Researcher: The target is a carrier domain-containing protein from Pseudomonas.

Target sequence: MPTTKETIIELIKKANVVADASSLRDNLKLIDQGIDSMDIFAIMIAIQDHYQIQIPDDDIERLQTVNDLVGYIDSKQS

Starting minibinder: NPPKGQLDAFREVMGVVKRLAEAPEISAEEILELHREMKRLMEEYREYITPEMREYAFRKFKEIAMEKLRKQ

Predicted complex (target, then binder):
């Protein structure tokens, strides 16, 4: 089974917002890696659909890195 | 035909938002397709679309998309 991080990277690829999602640094903000707020929104749509969850806007604003996304999803899947 | 100016370009971008709003039921995949189309139009018309227009269109798109996903 893929890890949460592997799944998140695949969902970022699916959103088609960067050339190489596998090179994203997981501890750096997505906006500092060429992913703008519209792109982050697309990523969040893909994540919510895959995991069948709803993420409130306030939580979305705090999810700034790949690590943040992984931690959030892990917290919702337990 | 190319847009005749700022307002015409903005209307095309908001046309995507209208399509989202008018969809009685829409999948996440379809929302992502509309999102890609909106971004493409904003890039194609970047000489006409102001930062304020971009922000407005995106804010409305986001608001409507989230409402649709929460209902489904």
């Amino acid at each position: 089974m893929p890890t949460t991080k592997e799944t998140i990277i695949e969902l970022i690829k699916k959103a088609n917002v960067v050339a190489d999602a596998s090179s994203l640094r997981d501890n750096l903000k997505l906006i500092d890696q060429g992913i703008d707020s519209m792109d982050i929104f697309a990523i969040m749509i893909a994540i919510q659909d895959h995991y069948q969850i709803q993420i409130p806007d306030d939580d979305i604003e705090r999810l700034q890195t790949v690590n943040d996304l992984v931690g959030y999803i892990d917290s919702k899947q337990s | 035909n190319p847009p005749k100016g700022q307002l015409d370009a903005f209307r095309e971008v908001m046309g995507v938002v209208k399509r989202l709003a008018e969809a009685p039921e829409i999948s996440a995949e379809e929302i992502l397709e509309l999102h890609r189309e909106m971004k493409r139009l904003m890039e194609e018309y970047r000489e006409y679309i102001t930062p304020e227009m971009r922000e407005y269109a995106f804010r409305k798109f986001k608001e409507i998309a989230m409402e649709k996903l929460r209902k489904q």

Modeller: All structures and binding effects here are computed predictions, not measurements.

Researcher: Weaker or stronger: the binder with R70L?

Modeller: Neither, by prediction. On the binder's third helix, leucine rests against target Gln54 as arginine does, so the charge seems dispensable. The starting design remains the template, our best so far.

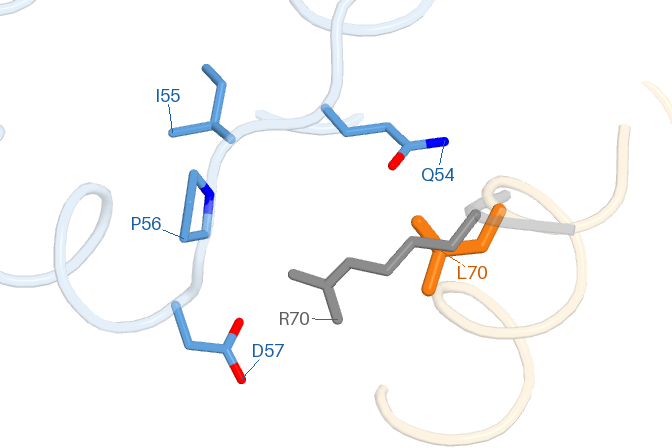
R70L, with the old side chain gray, the new one orange, and target residues including Gln54 and Asp57 blue. The close-ups each come from a single predicted structure, whose polar contacts are dashed; a bond that most other predictions lack is treated as absent in the text.

Researcher: Is the binder worse than the template after L32F, H35W and K62F?

Modeller: Yes, it is predicted to bind far worse. In the template's second helix, Leu32 meets target Ala42, Ile45 and Ala46, and His35 hydrogen-bonds to the target's Met38 backbone. Third-helix Lys62 touches target Phe41. With the three aromatics, the binder cannot be placed reliably. Crowding is plausible, but no single substitution can be blamed.

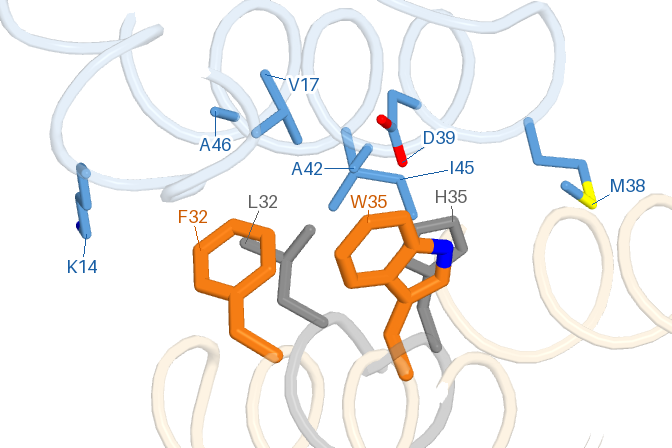
L32F and H35W beside target Met38, Ala42, Ile45 and Ala46.

Researcher: Say we put M66Q into the binder. Gain, loss, or no real change?

Modeller: A large predicted gain. Like methionine, this third-helix glutamine lies against target Phe41, but it adds hydrogen bonds to the target's Gln48 and Ile55 backbone. Its amide apparently suits the polar rim of a hydrophobic patch. This becomes the template.

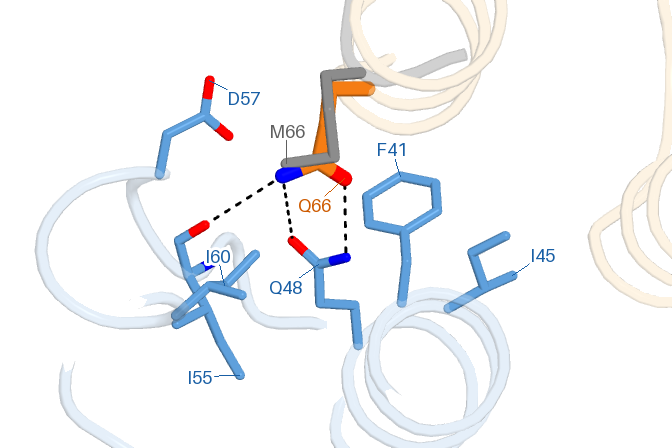
M66Q with target Phe41, Gln48 and Ile55.

Researcher: Does F58D tend to improve or spoil binding?

Modeller: It is expected to spoil it badly. Third-helix Phe58 covers target Ser37, Met38 and Phe41, whereas aspartate reaches only Met38. Binder Lys39 and Met42 lose contacts too, despite gains at Leu32 and Arg36. A small, charged group probably cannot replace the ring on this mostly nonpolar surface.

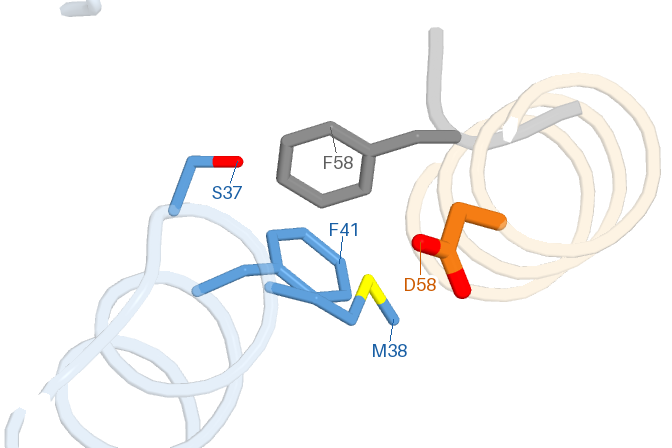
F58D with target Ser37, Met38 and Phe41.

Researcher: Weaker or stronger with R36M, L69I and R70M?

Modeller: Much weaker, in the prediction. Second-helix Arg36 grazes target Lys14, Ala15 and Asn16, while methionine finds no lasting partner. On helix three, Ile69 keeps target Ile45 and adds Gln48 and Gln54, and Met70 preserves arginine's Gln54 contacts. However, binder Lys39 loses its salt bridge to target Asp36, and binder Gln66 leaves target Phe41. The substitutions' individual effects cannot be separated.

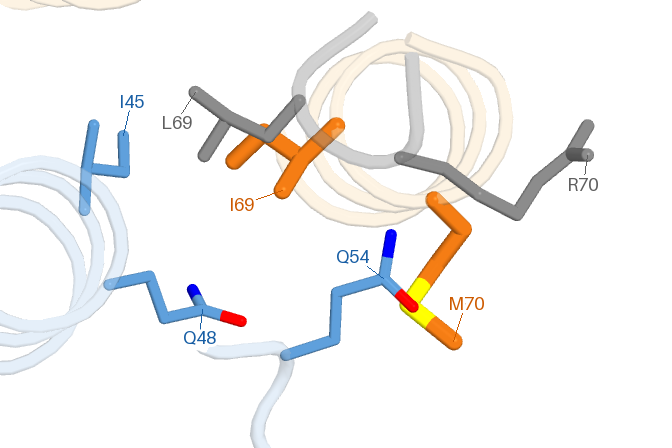
L69I and R70M near target Ile45, Gln48 and Gln54.

Researcher: Is the binder worse than the template after R70K?

Modeller: No, modelled binding is about the same. Lysine still touches target Gln54, though the hydrogen bond from the binder's backbone disappears, and binder Leu69 picks up target Gln48. The template keeps arginine.

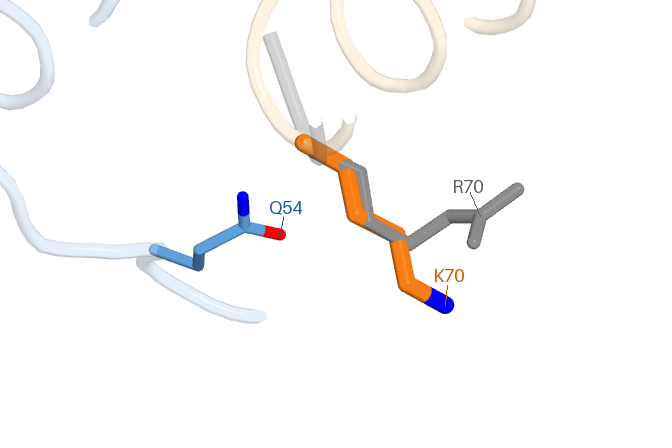
R70K beside target Gln54.

Researcher: Say we introduce E29D, E63R and A65V. Gain, loss, or no real change?

Modeller: A predicted gain. Second-helix Asp29 forms a salt bridge with target Lys14, where glutamate has no stable partner. On helix three, Val65 keeps alanine's contact with target Phe41 and adds Ile45, while position 63 stays unengaged. Binder Ile31 also reaches target Ile45, as Leu69 shifts from there to Gln48. Charge pairing and fuller packing may both help, though neither is isolated. All three substitutions enter the template.

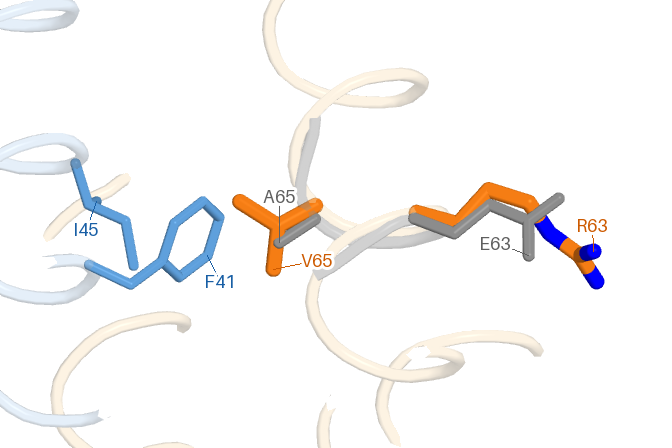
A65V and E63R, with target Phe41 and Ile45.

Researcher: Would H35N improve or spoil binding?

Modeller: It seems to do neither in the prediction. Asparagine gives up histidine's contact with target Ala42 but keeps the hydrogen bond to the target's Met38 backbone, which may matter more. His35 stays.

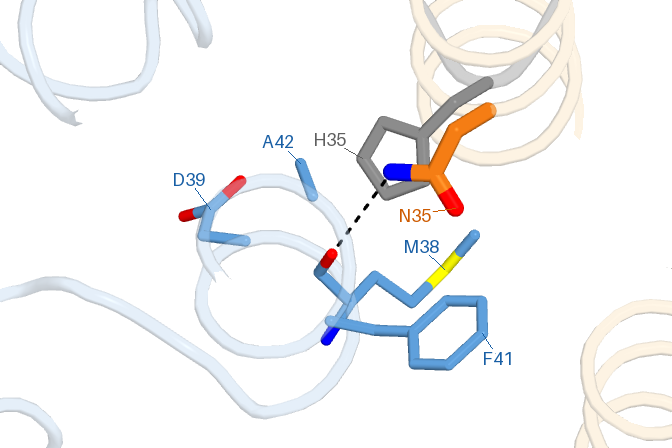
H35N with target Met38 and Ala42.

Researcher: Weaker or stronger: the binder with R36V?

Modeller: Far weaker, as modelled. Valine settles against target Asn16, which arginine only brushes. Farther away, binder Gln66 loses its hydrogen bonds, Ile31 leaves target Ile45, and binder Asp29 approaches the like-charged target Asp49. A nonpolar residue here may shift how the whole binder sits.

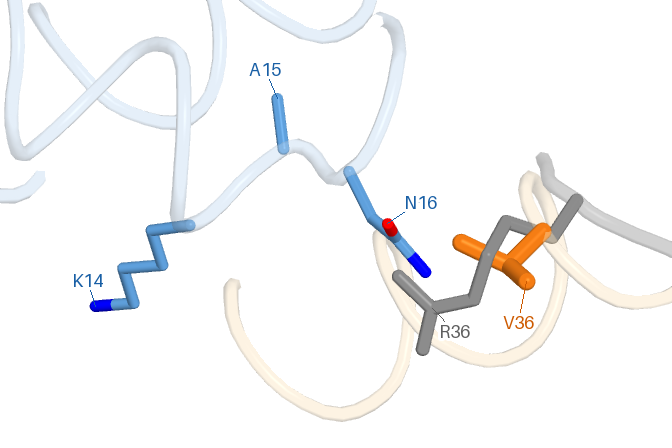
R36V with target Lys14, Ala15 and Asn16.

Researcher: Does Q66E make a worse binder than the template?

Modeller: Yes, predicted binding is worse. Glutamate loses glutamine's contacts with target Phe41, Gln48 and Ile55, and sits near target Asp57. It cannot donate hydrogen bonds as the amide does, and the acids probably repel. A new salt bridge from binder Arg54 to target Asp36 apparently fails to compensate.

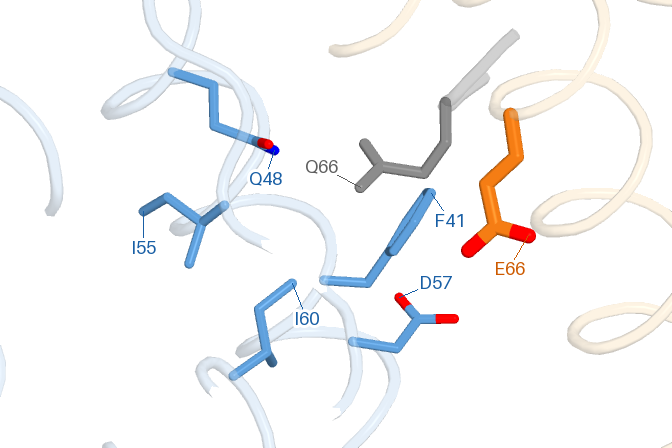
Q66E with target Phe41, Gln48, Ile55 and Asp57.

Researcher: Suppose we combine L7E, H35N and M38A. Gain, loss, or no real change?

Modeller: No real change is predicted. Position 7, on the binder's first helix, engages the target in neither form. Asn35 again preserves the hydrogen bond, and the binder's second-helix residue 38 only skims the target's Met38, whether methionine or alanine. The template stands.

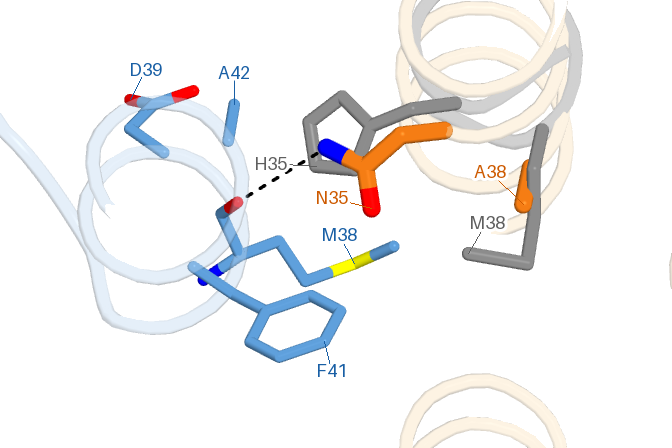
H35N and M38A near target Met38, Asp39 and Ala42.

Researcher: Does L69Y tend to improve or spoil binding?

Modeller: It spoils computed binding severely. Leucine sits against target Gln48, whereas tyrosine makes only glancing contact with Ile45, Gln48 and Gln54. Binder Ile31 and Val65 lose target Ile45, and Gln66 loses target Phe41, suggesting that the bulky ring disturbs the surrounding fit.

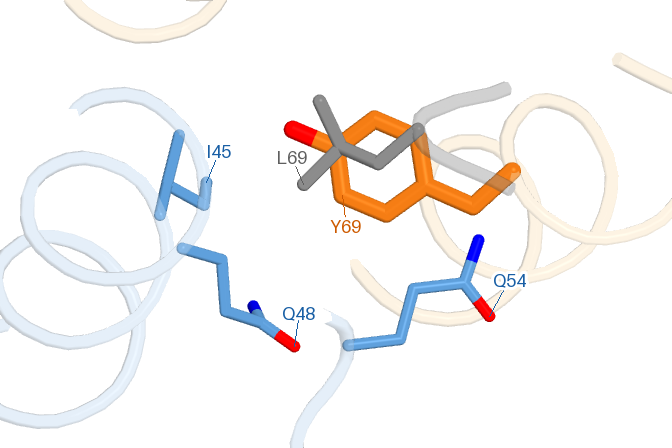
L69Y with target Ile45, Gln48 and Gln54.

Researcher: Weaker or stronger with R11E, H35N and R36Q?

Modeller: Neither, by prediction. First-helix position 11 has no lasting target contact before or after, and Asn35 keeps its hydrogen bond. Gln36 replaces arginine's light touch with a hydrogen bond to the target's Asn16 backbone, so a neutral polar residue seems acceptable there. Nothing carries forward.

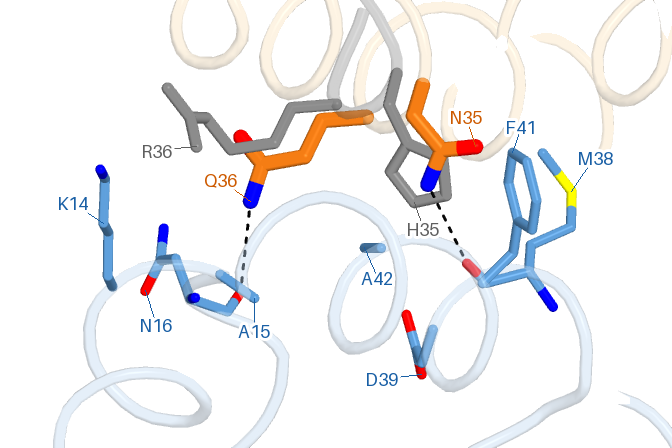
H35N and R36Q with target Asn16, Met38 and Ala42.

Researcher: Is the binder worse than the template after Q66H?

Modeller: No, it is expected to bind about the same. Histidine stays against target Phe41 and trades glutamine's hydrogen bonds for one to target Asp57. Both side chains can donate hydrogen bonds, which may be what this site needs. Gln66 stays.

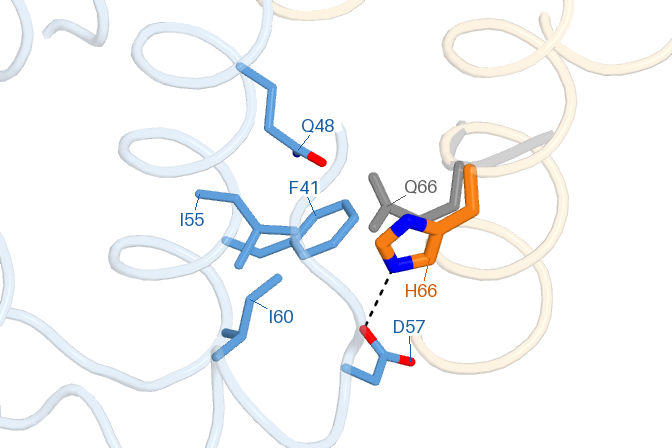
Q66H with target Phe41, Gln48, Ile55 and Asp57.

Researcher: Say we engineer in I31M, R36Q and M38A. Gain, loss, or no real change?

Modeller: No real change in computed binding. Second-helix Met31 meets target Ile45 as isoleucine does, Gln36 hydrogen-bonds to the target's Ala15 backbone, and binder residue 38 loses its faint contact. Binder Lys39 also loses its bridge to target Asp36, so that pairing may be dispensable. The template is unchanged.

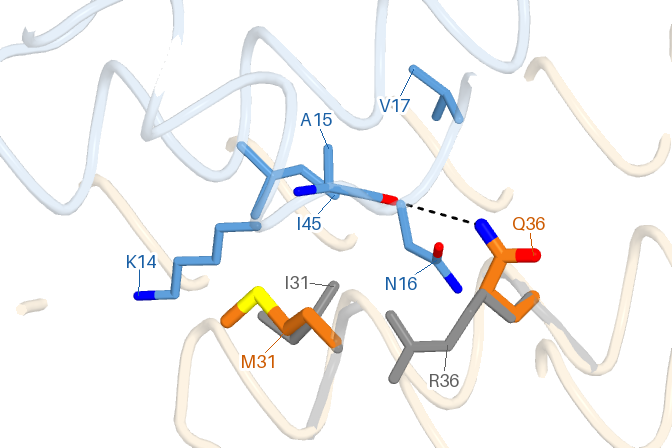
R36Q and I31M with target Ala15, Asn16 and Ile45.

Researcher: Would Q66F improve or spoil binding?

Modeller: It is predicted to spoil it. Phenylalanine gives up the hydrogen bonds and the contact with target Phe41, merely grazing target Ile55 and Asp57. Since histidine is tolerated, missing polarity is a likelier cause than having a ring.

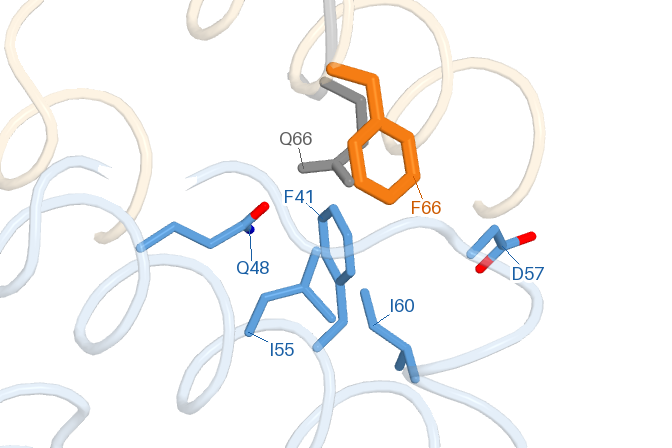
Q66F with target Phe41, Ile55 and Asp57.

Researcher: Weaker or stronger: the binder with K62R?

Modeller: Neither, as modelled. Arginine keeps lysine's contact with target Phe41 and adds a salt bridge to target Glu61, which perhaps gains little because water competes for both charges. Lys62 stays.

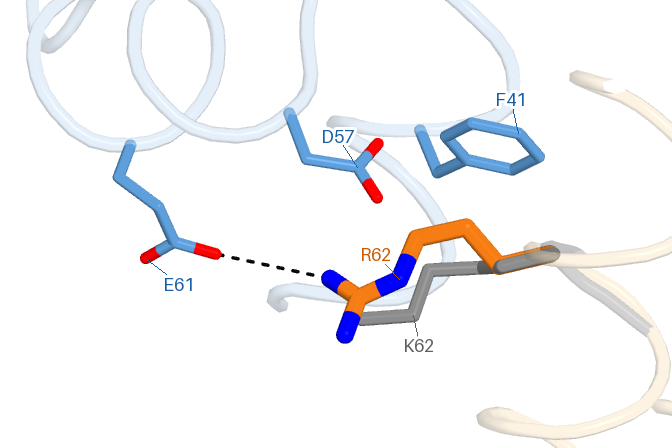
K62R with target Phe41, Asp57 and Glu61.

Researcher: Which design is best overall?

Modeller: The one carrying E29D, E63R, A65V and M66Q. It has a confidently modelled interface and is predicted to bind far better than the start.

Final sequence: NPPKGQLDAFREVMGVVKRLAEAPEISADEILELHREMKRLMEEYREYITPEMREYAFRKFKRIVQEKLRKQ

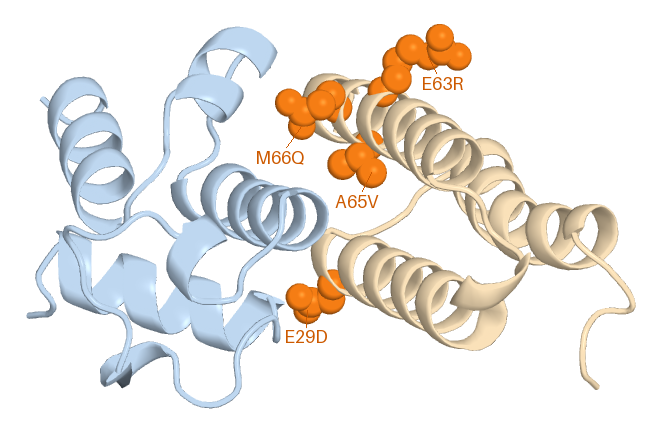
The final complex, with the target pale blue, the binder pale orange and the substituted side chains as orange spheres.

Researcher: What does this target want from a binder?

Modeller: The predictions favor hydrophobic cover over target Met38, Phe41, Ala42 and Ile45, supplied by binder Ile31, Leu32 and Met42 on helix two and Phe58, Phe61 and Val65 on helix three. The clearest preference is at binder position 66, for a hydrogen-bond donor such as glutamine or histidine over methionine, phenylalanine or glutamate.

Elsewhere on the binder, they favor histidine or asparagine at 35, polar arginine or glutamine at 36, and leucine at 69. Binder Asp29 pairs with target Lys14, and binder Lys39 with target Asp36 and Asp39, though neither is tested alone. Lysine and arginine serve similarly at 62 and 70.

They argue against aspartate at 58, valine at 36, tyrosine at 69, simultaneous L32F, H35W and K62F, and the combination of R36M, L69I and R70M.